The target is a PqqD family protein from Paenibacillus darwinianus: MQAKYVLNIGPASYKMNRKMIDKERQQMSSLSLLSIPAKAAAVRSQSMPPDMILLNLNSGYYYSTNPVGAAVWACCDGLQSVRAIISEVAAAFGVPAEEVQGDILDFLTDMAGEGLLRV

Our starting binder is a nanobody: QVQLVETGGGSVQAGDSLTLSCAASERIPRVFRLGWYRQVPGKEREPVAALSSRDGRTNYADSVEGRFTISRDNAKNTMYLRMSSLKPEDTAVYYCAAVVLDEDGNLYSYWGQGTQVTVSS

Predicted starting complex, target first:
């Protein structure tokens, strides 16, 4: 019943600091622009506007994300690449893809590290 | 309240074709993504095909690529899944889904009730 962290992807992307950037960069699950992420089977989602809640049934942790993160999650259907996801979400929110690429890639990497995605 | 209704399911022989329809009860504004999913009892629901509303780009599961085609007719508020060269492995309940991104940036999903497709060898 405890939120592990909140991810935001907006004009000023903000997330908690993570050791993966500093120390474990080569030890982490690698996501690339060519990866094709799918939702993990044990994850449940529910819209709670303006946010979406994700529950990992295997770990018991839950997470909150903003509408941009919800759109990214919706695009994780196992049918398209990270590059395609970035393009689609950027267009939906009216921003250049290059401005959000890093944030979306980081968000997907965090979700994969939390067991929310299959890559 | 928007409702999606799948029709066109049924029983066919391997090698046959079938077209599923997904009609919305009213026009859905700000559709972000449309999709078809399928589920075999006792297994997870899996994606089959998706269509991006922005540019019409389509994506397919490897198991159906080259055989299935997703499309839509905006005038009829209807999306379709044309399935050709059907195999017994395509036997499942098929669901359509629409994801909406509203003007406040909130995401909502609508799902149909499902239609059975059975393919006999």
């Amino acid at each position: 019943m405890q939120a592990k962290y909140v991810l935001n992807i907006g004009p000023a992307s903000y997330k908690m600091n993570r050791k993966m950037i500093d120390k474990e960069r080569q030890q982490m699950s690698s996501l690339s622009l060519l990866s094709i992420p799918a939702k993990a089977a044990a994850v449940r989602s529910q819209s709670m506007p303006p946010d979406m809640i994700l529950l990992n049934l295997n770990s018991g942790y839950y997470y909150s994300t903003n509408p941009v993160g919800a759109a990214v999650w919706a695009c994780c259907d196992g049918l398209q690449s990270v590059r395609a996801i970035i393009s689609e979400v950027a267009a939906a929110f009216g921003v250049p893809a290059e401005e959000v690429q890093g944030d979306i890639l980081d968000f997907l990497t965090d979700m994969a590290g939390e067991g929310l995605l299959r890559v | 309240q928007v409702q999606l209704v799948e029709t066109g399911g049924g029983s066919v022989q391997a090698g046959d074709s079938l077209t599923l329809s997904c009609a919305a009860s009213e026009r859905i504004p700000r559709v972000f993504r449309l999709g078809w999913y399928r589920q075999v009892p006792g297994k997870e629901r899996e994606p089959v095909a998706a269509l991006s509303s922005r540019d019409g780009r389509t994506n397919y599961a490897d198991s159906v690529e080259g055989r299935f085609t997703i499309s839509r007719d905006n005038a009829k508020n209807t999306m379709y899944l044309r399935m050709s060269s059907l195999k017994p492995e395509d036997t499942a309940v098929y669901y359509c889904a629409a994801v909406v991104l509203d003007e406040d940036g909130n995401l909502y999903s609508y799902w149909g009730q499902g239609t059975q497709v059975t393919v006999s060898s």

We number straight along each chain, without an antibody scheme. The site is a largely helical face of the target, where A70, A71, C75, A91, A92 and F93 offer nonpolar surface beside the acidic D77 and E88. Loops contribute P49, P50, L79 and Q80. Nothing is measured in a lab: every structure and every verdict comes from computer prediction. Each design is built on the best so far, which we call the parent, and compared with it.

We begin in the binder's CDR2 with S52H/N59V. S52 hydrogen-bonds to the target's E88, and N59 rests against L79. Checked in silico, this looks like a downgrade, and no reliable pose emerges. Histidine may be too bulky beside E88, though either change could be responsible.

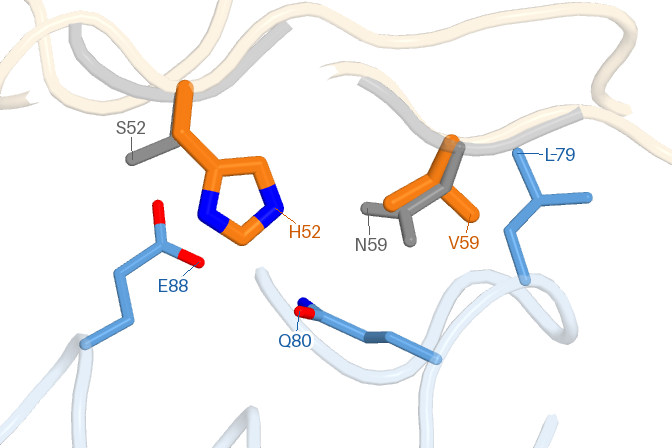
S52H/N59V laid onto the parent's pose near L79, Q80 and E88, with old side chains gray, new ones orange and target residues blue. Throughout, dashed lines are the polar contacts of just the one model drawn; the text goes by what most predictions agree on, which may be fewer bonds.

Nearby, we try R54F, replacing an arginine that hydrogen-bonds to the target's S87 and lies against A91. This variant may well bind far more tightly, by prediction, and it becomes the parent. F54 covers both A91 and A92, while the binder's S52 now also presses against E88. Alanines leave an exposed nonpolar patch on a helix, which probably suits a ring better than a charged group.

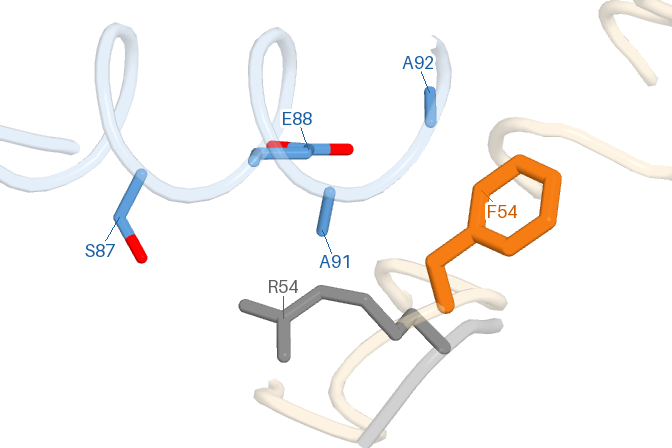
R54F with the target's S87, E88, A91 and A92.

Next is F32W/Y108F. In CDR1, F32 sits among the target's A71, C75, E88 and A92; in CDR3, Y108 leans on P49. Carrying both changes, the binder is predicted to bind far worse, and its placement is uncertain. Tryptophan may overfill the space between the helices, but we cannot rule out the loss of the tyrosine hydroxyl.

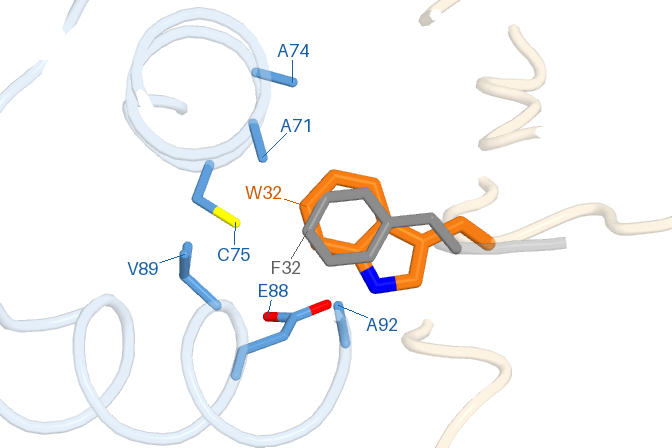
F32W amid the target's A71, C75, E88 and A92.

F32G/F54Y removes that same ring and adds a hydroxyl to the one covering the target's A91 and A92. On the computer, it looks like a large step down, with no dependable pose. Glycine would leave the space at position 32 empty, a plausible cause, although the tyrosine is not tested separately.

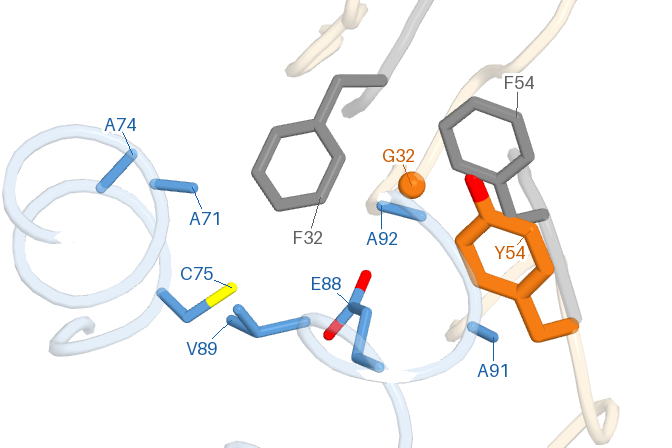
F32G/F54Y beside the target's A71, C75, A91 and A92.

R33T/R57L replaces two arginines. R33, in CDR1, forms salt bridges with the target's D77 and E88 and lies against C75 and E88. R57, in CDR2, touches A84 in this parent. The variant is expected to bind much less tightly, and it finds no convincing position. Removing positive charge beside an acidic patch is the likely trouble.

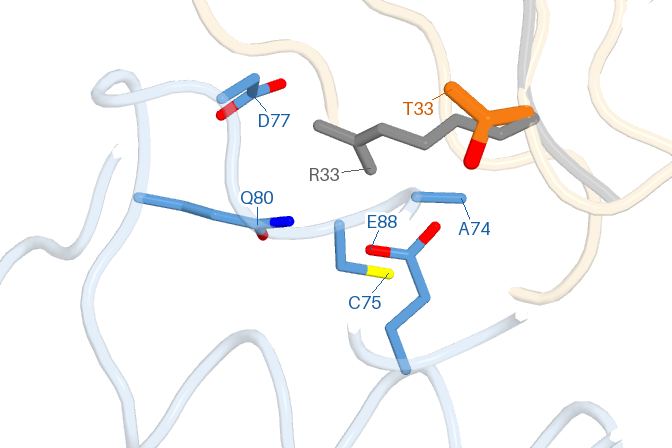
R33T laid onto the parent's pose near the target's C75, D77 and E88.

In R57Q/L107E, the arginine on the target's A84 changes along with a CDR3 leucine, which covers A70 and A71 and makes a backbone hydrogen bond to S47. With this pair, predicted binding is far worse and the pose is unresolved. A carboxylate would be costly to bury against alanines, and the lost arginine may add to the cost.

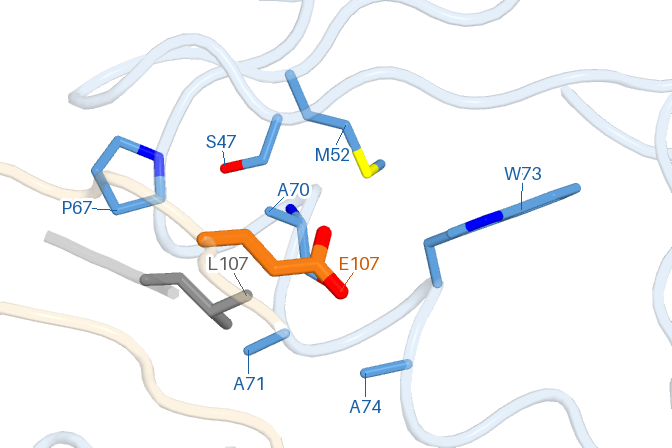
L107E laid onto the parent's pose near the target's S47, A70 and A71.

Now R33S changes only the arginine that bridges the target's D77 and E88. The calculation shows a major downgrade and cannot place the binder with confidence. This time we can assign the effect to one position. Serine is presumably too short to reach both acids, and it has no charge to offer them.

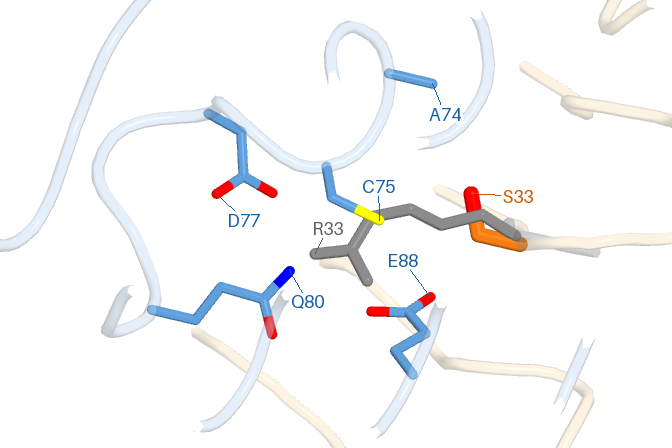
R33S laid onto the parent's pose beside the target's C75, D77 and E88.

R33I/L107N puts a nonpolar residue at those salt bridges and a polar one where leucine covers the target's A70 and A71. The modelled variant may well hold on far less tightly. No trustworthy pose appears, perhaps because each new side chain has the opposite character to the surface it faces.

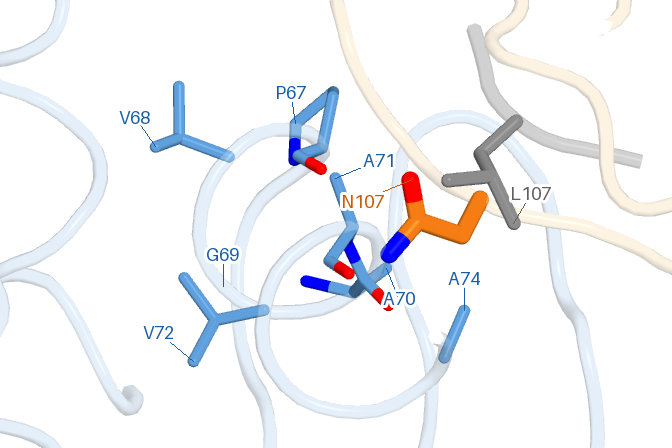
L107N laid onto the parent's pose near the target's P67, A70 and A71.

F32R/R57A brings an arginine to the ring's place by the target's A71, C75, E88 and A92, and trims the one on A84. So changed, the binder is computed to bind much worse, without a settled pose. E88 might welcome a positive charge, but the rest of that hollow is nonpolar, and trimming R57 could matter too.

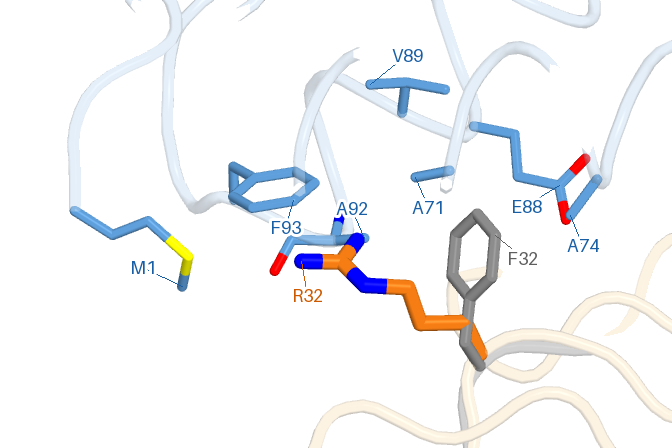
F32R laid onto the parent's pose among the target's A71, E88, A92 and F93.

R33Y offers a large aromatic side chain in place of the arginine at the target's C75, D77 and E88. In silico, it looks like a steep decline. The binder adopts a different pose, with Y33 against the target's Y62. Bulk alone apparently cannot substitute for the salt bridges.

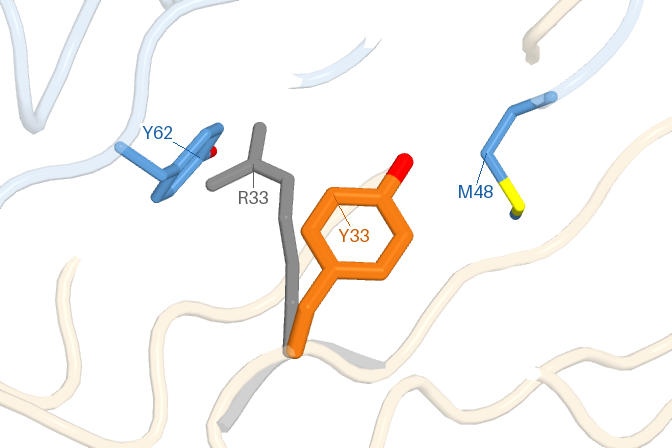
R33Y near the target's M48 and Y62, with the parent laid onto the new pose.

With S52H/L107T, we change the serine bonded to the target's E88 and the leucine over A70 and A71. We expect this variant to bind far less tightly, and its docking is unclear. Histidine could be crowding E88, while threonine would cover the alanines less well; this design cannot separate the two.

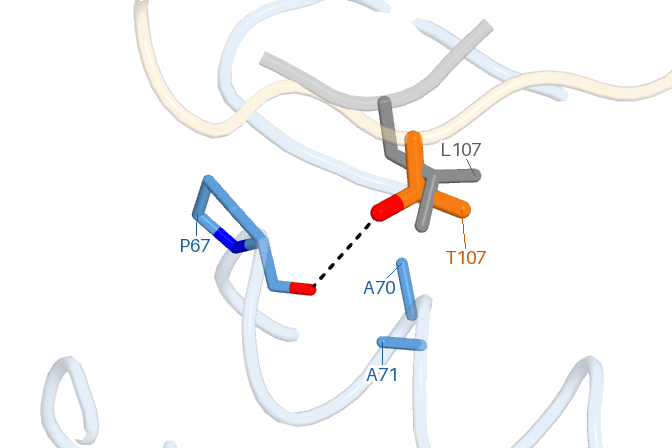
L107T beside the target's P67, A70 and A71.

F54I/D55V changes neighbors in CDR2. F54 lies on the target's A91 and A92, and D55 only grazes S87 and E88. Carrying these, the binder is predicted to bind better, so this is our new parent. I54 keeps both alanines covered, V55 brushes S87, E88 and A91, and the binder's L101 leaves A92. Position 54 evidently need not be aromatic. Removing a negative charge near E88 may help, but neither change is isolated.

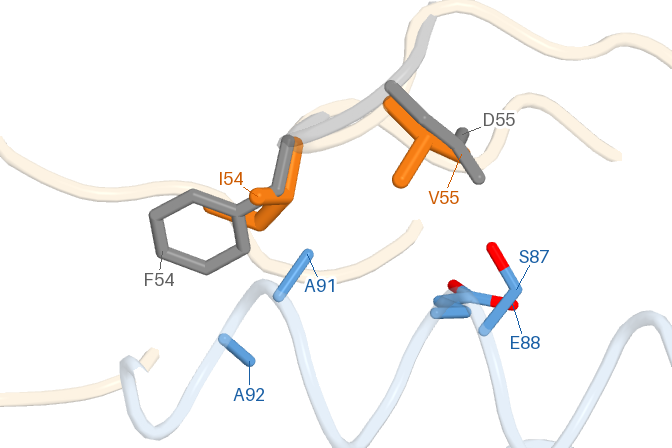
F54I/D55V with the target's S87, E88, A91 and A92.

F32N/L107I alters the ring among the target's A71, C75, E88 and A92, and the leucine at A70, A71 and S47. Run through the prediction, it looks like a severe downgrade. N32 hydrogen-bonds to E88 but gives up the ring's packing. I107 stays on the alanines without the bond to S47. The binder's R33 also loses C75, and its framework E44 loses A41. A new hydrogen bond seems poor compensation for so much nonpolar contact.

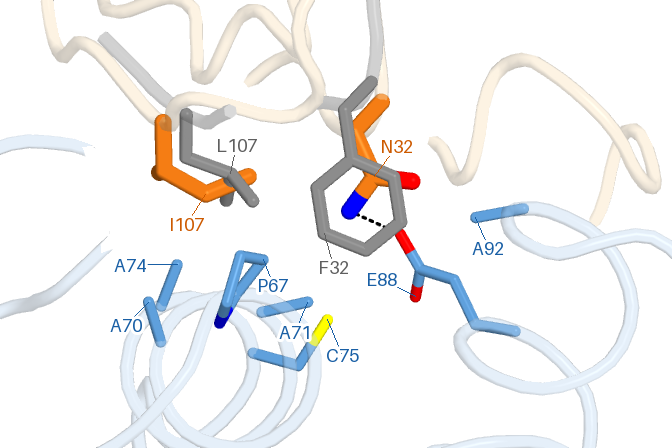
F32N/L107I beside the target's A70, A71, C75, E88 and A92.

F32D/N59Y changes that ring again, together with the asparagine on the target's L79. This variant is likely, on the calculation, to bind far more weakly, and no firm pose results. Aspartate would bring negative charge into a greasy hollow beside E88, though the larger tyrosine might also interfere.

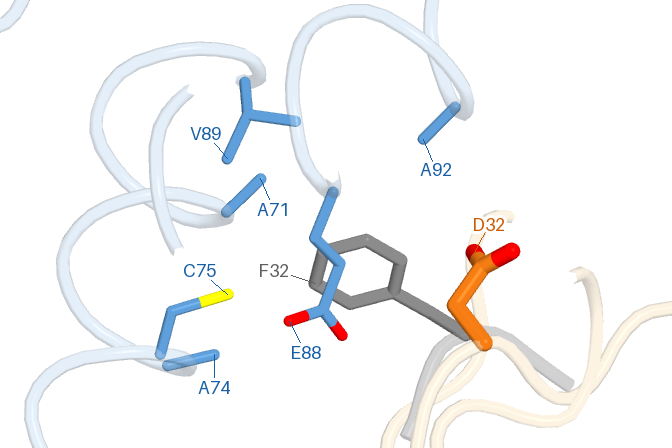
F32D laid onto the parent's pose near the target's A71, C75, E88 and A92.

S52A/N106I removes two polar groups. S52 touches and hydrogen-bonds to the target's E88, while N106, in CDR3, lies on P49 and P50. With both changes, predicted binding improves, and we carry them forward. A52 still touches E88, and I106 stays on the prolines. Elsewhere, the binder's R33 and V55 gain packing on E88 and R57 bonds to Q80, while E44 leaves A41 and L107 loses its bond to S47. Isoleucine plausibly suits proline rings better, and the serine's hydrogen bond appears dispensable, but the credit belongs to the pair.

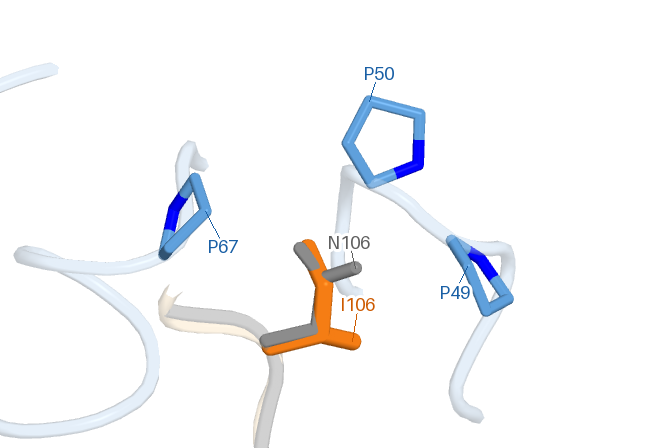
N106I against the target's P49, P50 and P67.

On this parent we try R33I by itself, at the arginine pairing with the target's D77 and E88. The computed result is a large downgrade, with no credible pose. Isoleucine might cover C75, but it cannot pair with either acid, which probably explains why it fares like serine and tyrosine.

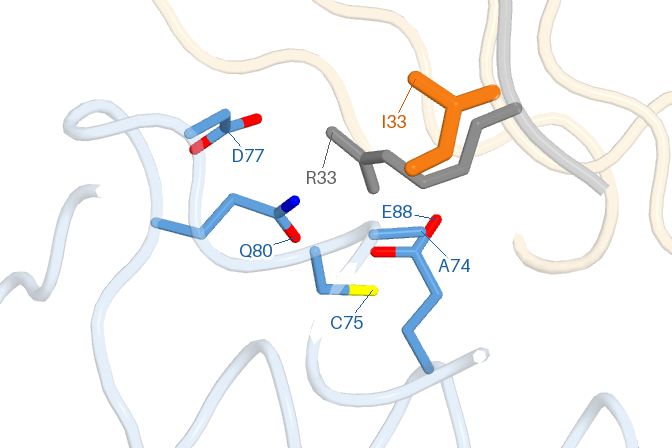
R33I beside the target's C75, D77 and E88.

V55S/I106V shrinks the valine on the target's E88 and the isoleucine on P49 and P50. In the model, this variant may well bind less tightly than the parent. S55 hydrogen-bonds to E88, and V106 reaches P49 but no longer P50. The binder's L101 gains F93, but R30 loses a hydrogen bond to the backbone of A92, and R57 loses those to Q80 and the backbone of A84. Smaller side chains may loosen the fit more widely.

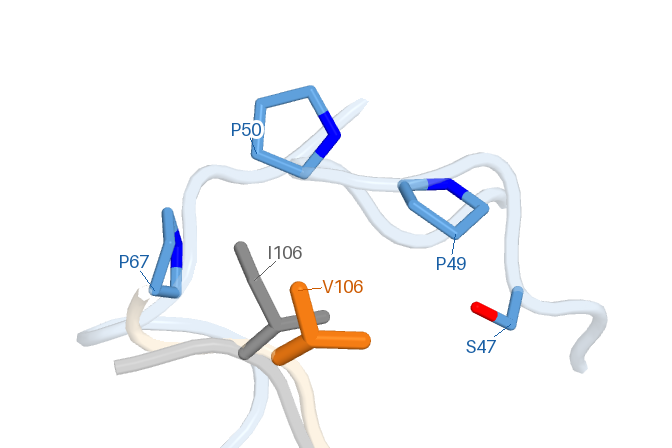
I106V near the target's S47, P49, P50 and P67.

Then comes R57E/L107F. In this parent, R57 forms a salt bridge with the target's E88, hydrogen-bonds to Q80 and the backbone of A84, and lies against A84. L107 covers A70 and A71. Carrying these changes, the binder is expected to bind worse. E57 makes no lasting contact, and F107 keeps A71 while trading A70 for F93. The binder's R30 loses its bond to A92, and V55 leaves E88. Repulsion between E57 and E88 is a reasonable suspect, though the ring may contribute.

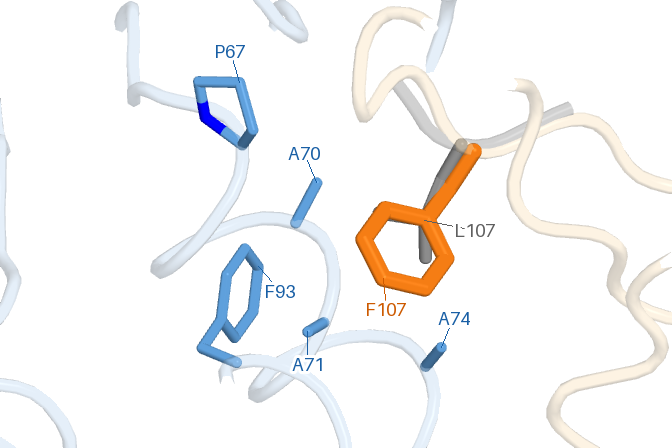
L107F with the target's A70, A71 and F93.

The best design overall therefore carries S52A/R54I/D55V/N106I. It is predicted to bind far better than the start, with a confidently modelled interface. Here is its sequence: QVQLVETGGGSVQAGDSLTLSCAASERIPRVFRLGWYRQVPGKEREPVAALASIVGRTNYADSVEGRFTISRDNAKNTMYLRMSSLKPEDTAVYYCAAVVLDEDGILYSYWGQGTQVTVSS

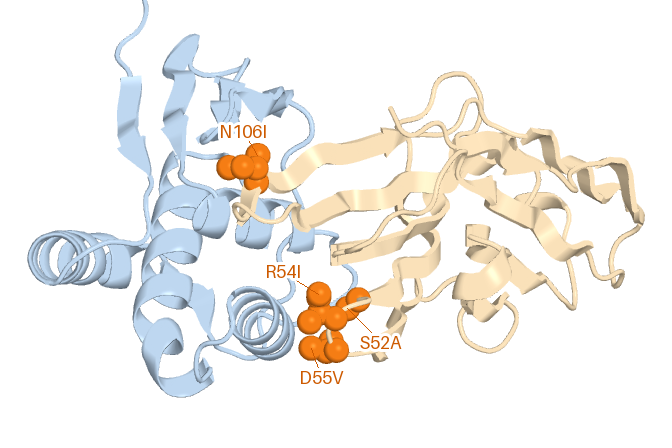
The final complex, with the target pale blue, the binder pale orange and side chains that differ from the start as orange spheres.

So what does this target want? The predictions favor an arginine at binder position 33, pairing with the target's D77 and E88; small, branched and aromatic replacements all fare far worse. They also favor keeping F32 in the hollow by A71, C75 and A92, L107 over A70 and A71, and R57 reaching Q80, A84 and E88, although those three are only ever changed in pairs.

Around that core, the predictions favor nonpolar side chains. The clearest case is position 54, with phenylalanine or isoleucine over the target's A91 and A92. Paired changes also support a small residue at 52, valine at 55, and isoleucine at 106 spanning P49 and P50. They suggest avoiding negative charge near E88, polar groups on the alanine patches, and hydrogen bonds gained at the expense of close nonpolar packing.